# Shaping a minibinder against a bacterial SH3 domain

A lone cysteine, the only one in the target's sequence, lies on a strand of the binding site, followed by a valine between two glutamates. The target is a bacterial SH3 domain from Tepidiphilus, and the binder was a 66-residue miniprotein. Every structure and binding outcome described here came from computation, and none from measurement.

Target sequence: MKRRGGGLLGTGPSRAFAWLAAALIFVAPVPTHAEGATYRHVTALTPAYLAPGEPVPVFSLLPGTPVEWIQNRGEWAQIRDAEGGLYWVPAANLDDLRTVIVIVDRAEIRSAPDPAAAIVCEVERNVVLALLGTSDGWAEVAAGPLRGFIPRSAVWGL

Starting binder: MSEKEEIKEAVKEKLKELGIDSYTLKEEDGEVVVYPDGNGLTKSTIDVAVDGKIRAVKLRKRVIES

Predicted complex (target, then binder):
């Protein structure tokens, strides 16, 4: 009198649970106690996908766009964009030279890390800048031949 | 040349630099907007230097049907 192990008991969900645990790793890329984010930029026009192996990208990233690196899976990298979206891109398209993106409507690049310093250039939301260095409250950035200092609160990618 | 024409010329140069050669430029609400013929660039802007500023020109997806 032995029966009723029940193939209907969803032994199949075991594989789903394993993927759900792995999905938690993929969905929660920022550990609470290890707040250091790892930033990269894309080196070329780069397709972004919701999952590895999807046939159609959801959009493309322009060269220079900063991303947060989350993890690699084979030739794929999971990244987070400045809006908090998670996507998969070819890992070979990421580089460790740093850029930042403006997240306020307008910001000023100044000649020194000082709010009273002369304005070198005004930049709009979504402008991408090369990151040259950081200090307390400031990012040293470049936009072509222009160099200067922008408040860290005005950019994403630090 | 007007500011908008200056922006349009800077945009054309930037798009050529990026290898994007199929698009439509429009003026919407007093701003220059780019409609690439592909659908892949709808979350992006391109940076152009005009009037001592760096502007972010929007790339928009053409609304096909809702």
């Amino acid at each position: 009198m032995k029966r009723r192990g029940g193939g209907l008991l969803g032994t199949g969900p075991s594989r789903a649970f394993a993927w759900l645990a792995a999905a938690l790793i993929f969905v929660a890329p920022v550990p609470t106690h290890a707040e250091g984010a790892t930033y990269r930029h894309v080196t070329a026009l780069t397709p972004a996908y919701l999952a590895p192996g999807e046939p159609v990208p959801v959009f493309s990233l322009l060269p220079g766009t900063p991303v947060e690196w989350i993890q690699n899976r084979g030739e794929w990298a999971q990244i987070r964009d400045a809006e908090g979206g998670l996507y998969w891109v070819p890992a070979a398209n990421l580089d460790d030279l740093r850029t930042v993106i403006v997240i306020v409507d307008r910001a000023e690049i100044r000649s020194a890390p000082d709010p009273a310093a002369a304005i070198v250039c005004e930049v709009e939301r979504n402008v991408v800048l090369a990151l040259l260095g950081t200090s307390d409250g400031w990012a040293e950035v470049a936009a072509g031949p222009l160099r200067g200092f922008i408040p860290r609160s005005a950019v994403w990618g630090l | 040349m007007s500011e908008k024409e200056e922006i349009k010329e800077a945009v054309k140069e930037k798009l050529k630099e990026l290898g994007i050669d199929s698009y439509t430029l429009k003026e919407e609400d007093g701003e220059v907007v780019v409609y690439p013929d592909g659908n892949g660039l709808t979350k992006s802007t391109i940076d152009v230097a005009v009037d001592g500023k760096i502007r972010a020109v929007k790339l928009r997806k053409r609304v096909i049907e809702s």

The starting binder met the target in two regions. Its third and fourth strands lay against target residues C121 to V128, while the loop before the third strand reached target F59, S60, L62 and the acidic pair D81 and E83. Each design was made by mutating the parent, meaning the best binder so far, and was compared with it.

## Design 1: I46->M and R55->Q

Binder I46, in the third strand, grazed target L62, and R55, in the fourth, rested against target E124. The double mutant ranked far worse. M46 and Q55 kept those contacts, but binder K53 lost its salt bridge to target E122. Removing a positive charge beside two glutamates may have been costly, although the methionine could also have contributed.

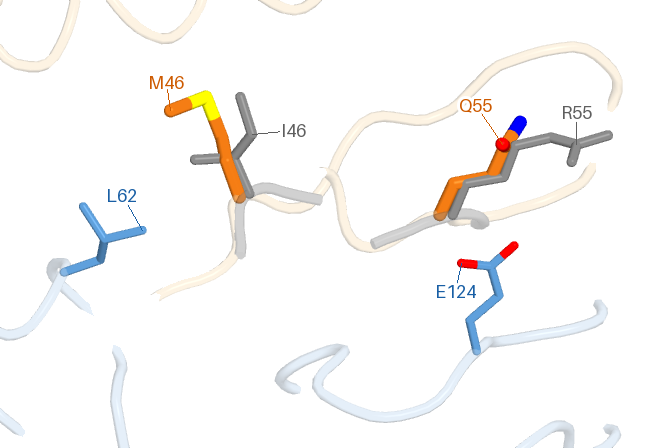
R55->Q and I46->M beside target L62 and E124, with old side chains gray, new ones orange and target residues blue. Dashes in these pictures mark polar contacts in a single prediction; some don't hold up in repeat predictions, and the text doesn't count them.

## Design 2: L18->W and K43->F

In the binder's first helix, L18 leaned on target P63. Loop residue K43 lay against target F59 and formed salt bridges with D81 and E83. Predicted affinity fell sharply, and the complex could not be modelled reliably. Phenylalanine cannot pair with carboxylates, and tryptophan may have been too bulky, so either could have been responsible.

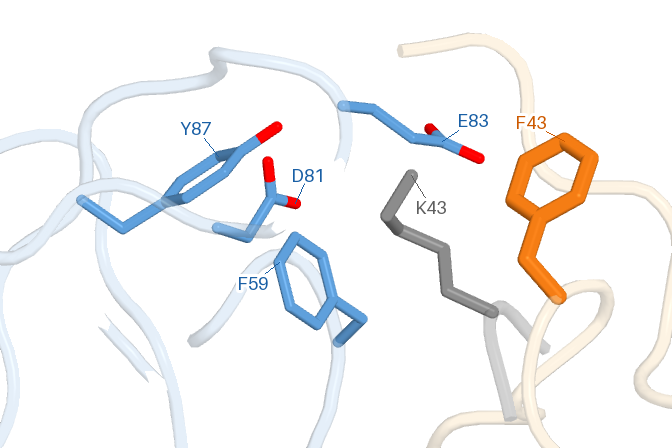
K43->F among target F59, D81, E83 and Y87.

## Design 3: D47->V

Binder D47, in the third strand, contacted target V127 and hydrogen-bonded to the backbone of V128. Valine was predicted to be severely damaging, and no dependable binding arrangement emerged. Although valine suits strands, its side chain cannot accept a hydrogen bond, which suggests that the aspartate's bond helped to position the binder.

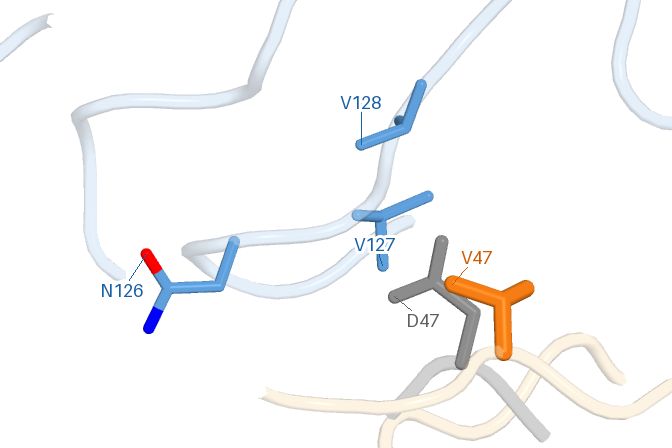
D47->V next to target N126, V127 and V128.

## Design 4: K43->L and I54->E

Binder K43 paired with the target's acidic patch. I54, in the fourth strand, nestled against target C121, V123 and V127 while its backbone bonded to those of E122 and E124. This design badly underperformed in silico and had no trustworthy pose. It probably mismatched both regions, offering hydrocarbon to the acids and a charge to the hydrophobic surface.

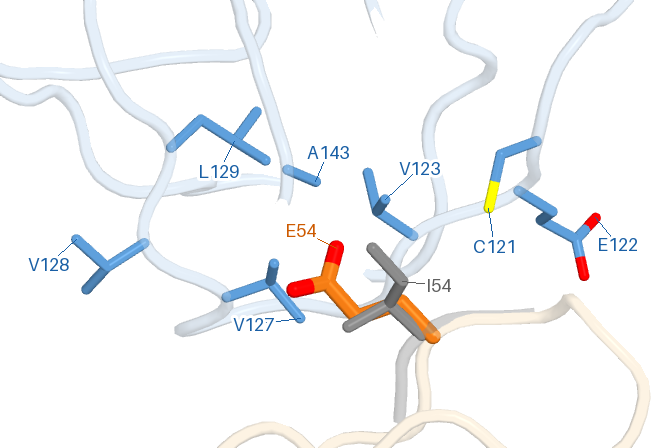
I54->E laid onto the parent's pose, near target C121, V123 and V127.

## Design 5: N39->L and G52->N

Both positions lay in binder loops, where N39 had no consistent target partner and G52 brushed target C121 and E122. The pair was predicted to be beneficial, and this design became the parent. N52 made a backbone-to-backbone hydrogen bond with target E122, while L39 still lacked a steady contact. Longer strand pairing is a plausible reason, but neither mutation was tested alone.

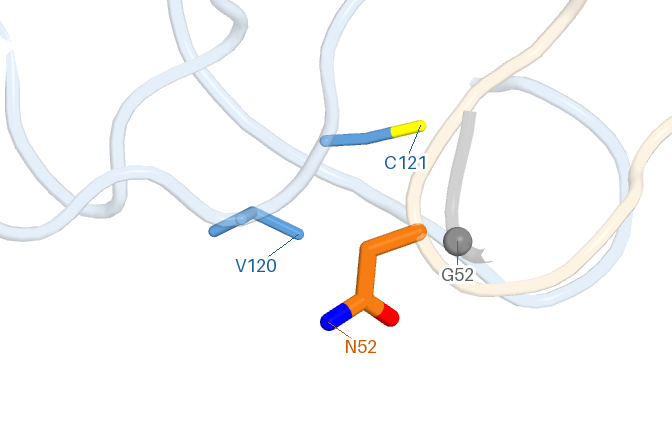
G52->N beside target V120 and C121.

## Design 6: L41->Q and N52->G

In the new parent, loop residue L41 lightly touched target S60, and N52 held the bond to target E122. The mutant ranked worse. Q41 gained contact with target F59 and a backbone bond to S60, and binder L39 reached target L45, but G52 lost the E122 bond. The gains may not have offset the return of a flexible glycine or the loss of leucine.

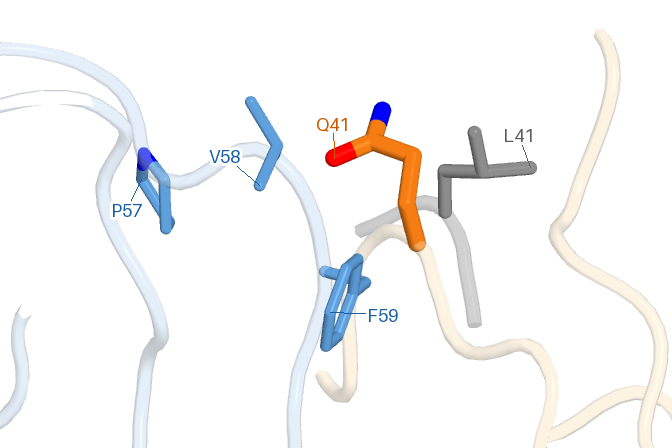
L41->Q near target P57, V58 and F59.

## Design 7: L18->V and K53->Y

Binder L18 sat against target P63. K53, in the fourth strand, contacted target E122 and formed a salt bridge with E124, though it also lay near the target's positive R106. Together the mutations were predicted to be strongly deleterious, leaving the binder's placement uncertain. Any relief of repulsion was perhaps outweighed by the missing salt bridge or valine's shorter reach.

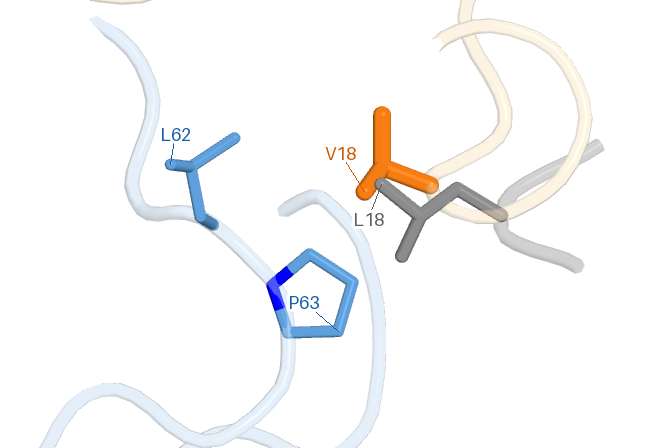
L18->V beside target L62 and P63.

## Design 8: S44->E and D47->W

Binder loop residue S44 bonded to the backbone of target S60 and touched L62, while D47 bonded to the backbone of target V128. Predicted affinity fell steeply, and no convincing complex formed. Both small polar side chains had approached the target's main chain, where larger replacements probably fitted poorly. Like valine, tryptophan also removed the aspartate's hydrogen-bond acceptor.

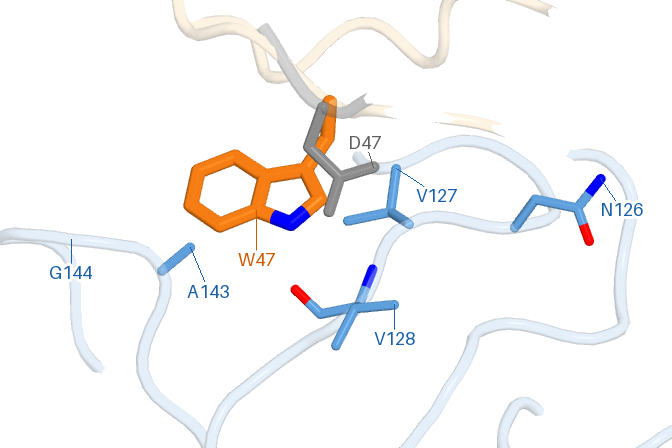
D47->W with target N126, V127, V128, A143 and G144.

## Design 9: K43->A and L59->Q

In this parent, binder K43 lay against target F59 without its earlier salt bridges, and binder L59, in a later loop, skimmed target L62. The design ranked much worse. A43 made a backbone bond to target S60 but no longer covered F59. Q59 had no lasting contact, and binder S44 stopped packing against target L62. Reduced side-chain packing may explain the decline.

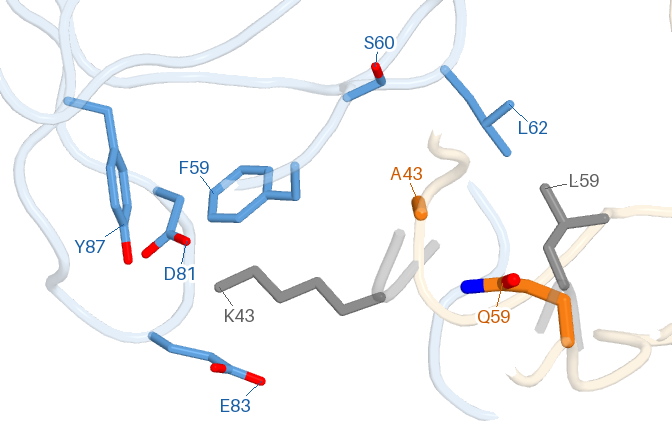
K43->A and L59->Q with target F59, S60, L62, D81 and E83.

## Design 10: K4->I and I54->E

Binder K4, in the first helix, had no regular contact with the target, whereas I54 covered target C121, V123 and V127. The combination was predicted to be highly damaging and gave no reliable pose. Both designs containing E54 had now fared alike, pointing to the cost of burying a carboxylate, although each carried a second mutation.

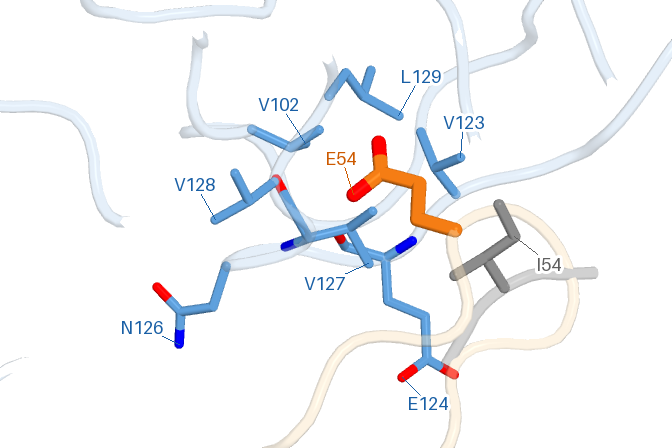
I54->E superimposed on the parent's pose, near target V123, E124 and V127.

## Design 11: I46->W

Binder I46 made only glancing contact with target L62. Tryptophan here underperformed by a wide margin in silico, and the binder could not be placed with confidence. So faint a contact does not explain the result, but the large ring may have crowded the interface or the binder's own fold.

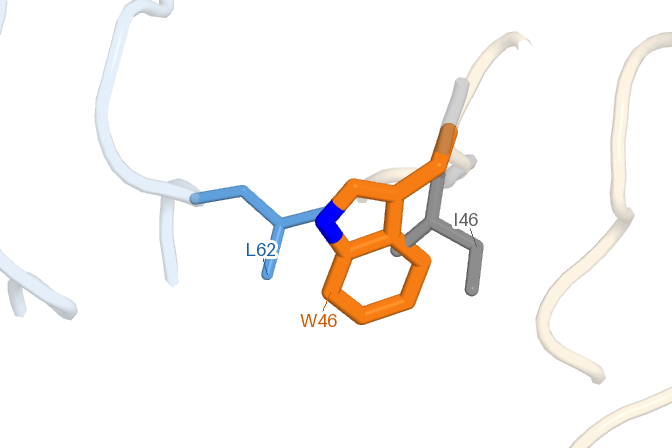
I46->W laid onto the parent's pose, beside target L62.

## Design 12: A49->M and L59->I

Binder A49, in the third strand, had no steady partner, and binder L59 just reached target L62. This design outperformed the parent in silico and replaced it. M49 settled against target C121, while I59 remained marginal. Binder L39 met target L45, and binder L41 and S44 gained bonds to the backbones of target S60 and L62, respectively, although N52 lost its bond to target E122. The long, flexible methionine plausibly extended the hydrophobic contact beside binder I54, but its effect cannot be separated from that of I59.

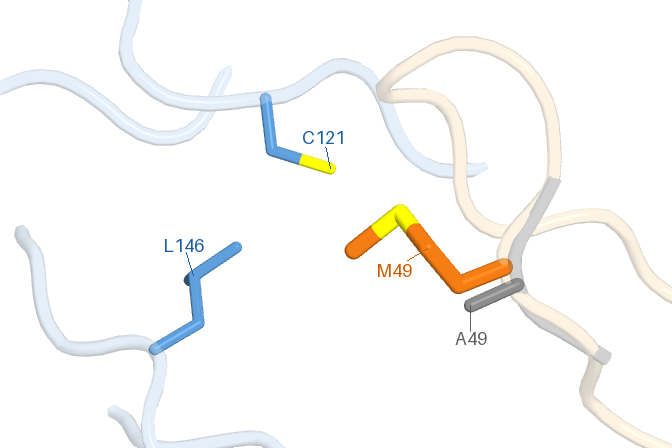
A49->M near target C121 and L146.

## Design 13: T45->K and I54->P

Binder loop residue T45 touched target N126 and bonded to its backbone, while I54 paired with the target strand. The mutations were predicted to be severely deleterious, and no credible pose remained. Proline lacks the amide hydrogen used in strand pairing, so it probably disrupted that joint. Lysine may also have been too long to reproduce the threonine's bond.

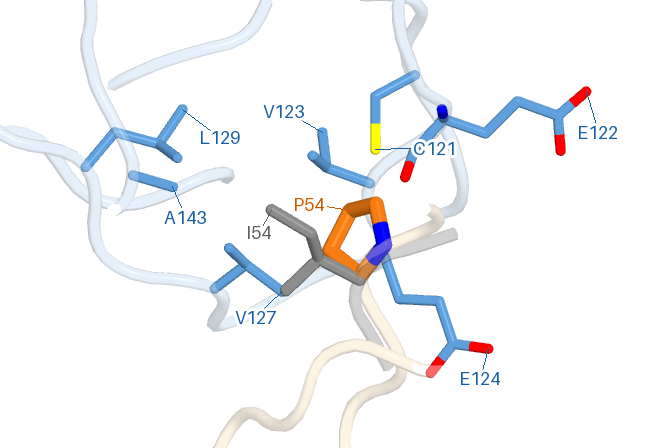
I54->P overlaid on the parent's pose, by target C121, E122, V123 and E124.

## Design 14: L18->A and K43->I

Binder L18 contacted target P63, and K43 once again bridged target D81 and E83 alongside F59. With both replaced, predicted affinity fell greatly. A18 only brushed target L45 and L62, and I43 touched target E83 with no charge to offer. Binder L41, T42 and S44 lost hydrogen bonds to the target backbone. New contacts, including a salt bridge from binder R55 to target E124, apparently could not compensate.

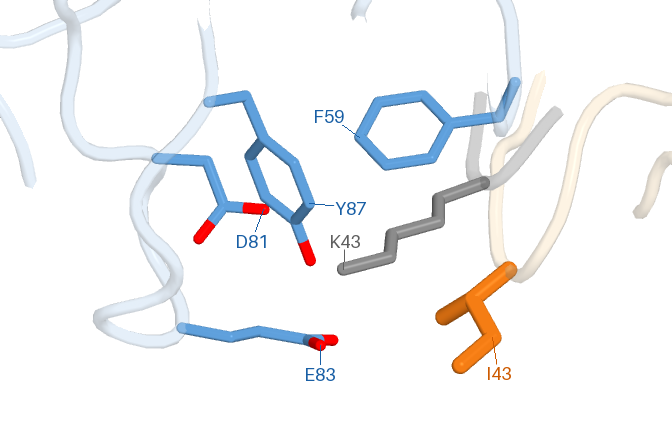
K43->I among target F59, D81, E83 and Y87.

## Design 15: G40->D

Binder loop residue G40 had no stable target contact in this parent. Aspartate was predicted to be advantageous and was carried forward. D40 lay against target F59 and made a backbone bond to S60, as G40 had at the start. Binder L41 traded its own S60 bond for packing against target S60 and L62, and binder L18 also reached L62, while T42 and S44 lost bonds to the target backbone. Aspartate formed no salt bridge, so the benefit probably came from a less flexible, better-packed loop.

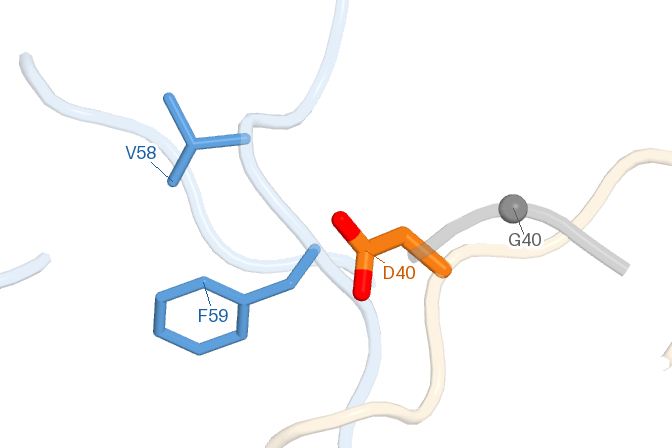
G40->D beside target V58 and F59.

## Design 16: K43->Y and S44->M

Binder K43 engaged target F59, D81 and E83, and S44 rested on target L62. The resulting design ranked far worse. M44 spread across target L61, L62 and T65, but Y43 merely touched target E83, and binder L18 lost contact with L62. The added hydrophobic surface seemingly did not repay the loss of the lysine's interactions.

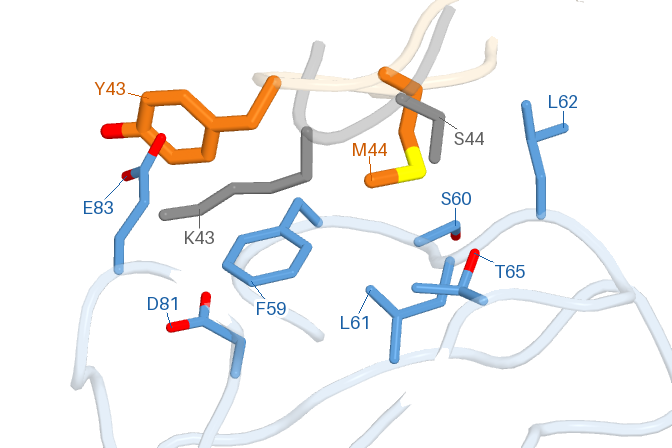
S44->M and K43->Y with target F59, L61, L62, T65, D81 and E83.

## Design 17: L39->M and L41->K

In the binder loop, L39 grazed target L45 and S60, while L41 fitted against target S60 and L62. These mutations were predicted to be very damaging, and the pose became unreliable. Placing a charge against target L62 is a likely cause, though M39 cannot be excluded.

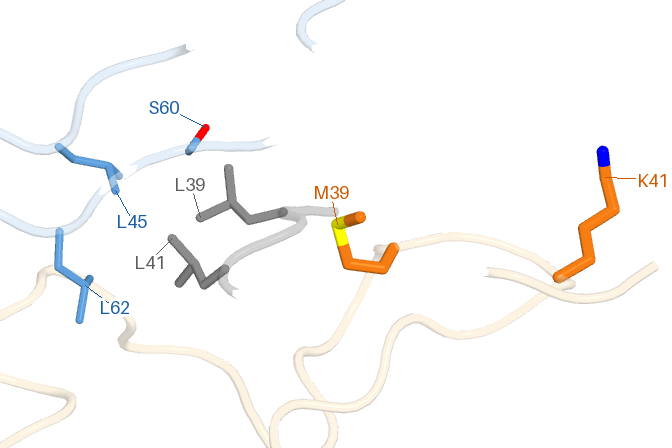
L41->K and L39->M laid onto the parent's pose, near target L45, S60 and L62.

## The final binder

Design 15 was the best overall, carrying N39->L, G40->D, A49->M, G52->N and L59->I. It ranked far better than the starting binder, and its interface was predicted with confidence.

Final sequence: MSEKEEIKEAVKEKLKELGIDSYTLKEEDGEVVVYPDGLDLTKSTIDVMVDNKIRAVKIRKRVIES

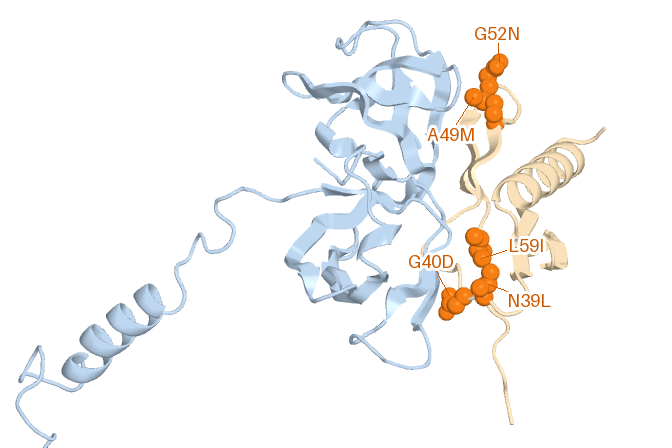
The final complex, with the target pale blue, the binder pale orange and side chains that differ from the start as orange spheres.

## What the target wants from a binder

Along the target's cysteine-bearing strand, the predictions favored backbone pairing backed by hydrophobic side chains. Binder I54 supplied both, and M49, which arrived with I59, added contact with target C121. Nearby, binder D47 and T45 offered short polar side chains to the target backbone, with the clearest evidence supporting aspartate at 47. Binder K53 and R55 kept positive charge beside target E122 and E124.

In the other region, the predictions favored lysine at binder position 43, whose hydrocarbon stem can lie on target F59 while its charged tip meets D81 and E83. They also favored aspartate over glycine at 40, a small serine at 44, and leucines at 18 and 41 around target L62.

The modelled results argued directly against valine at binder position 47 and tryptophan at 46. Less directly, because these mutations came in pairs, they argued against a charge or proline at 54, an uncharged residue at 43, and a polar or charged residue at 41.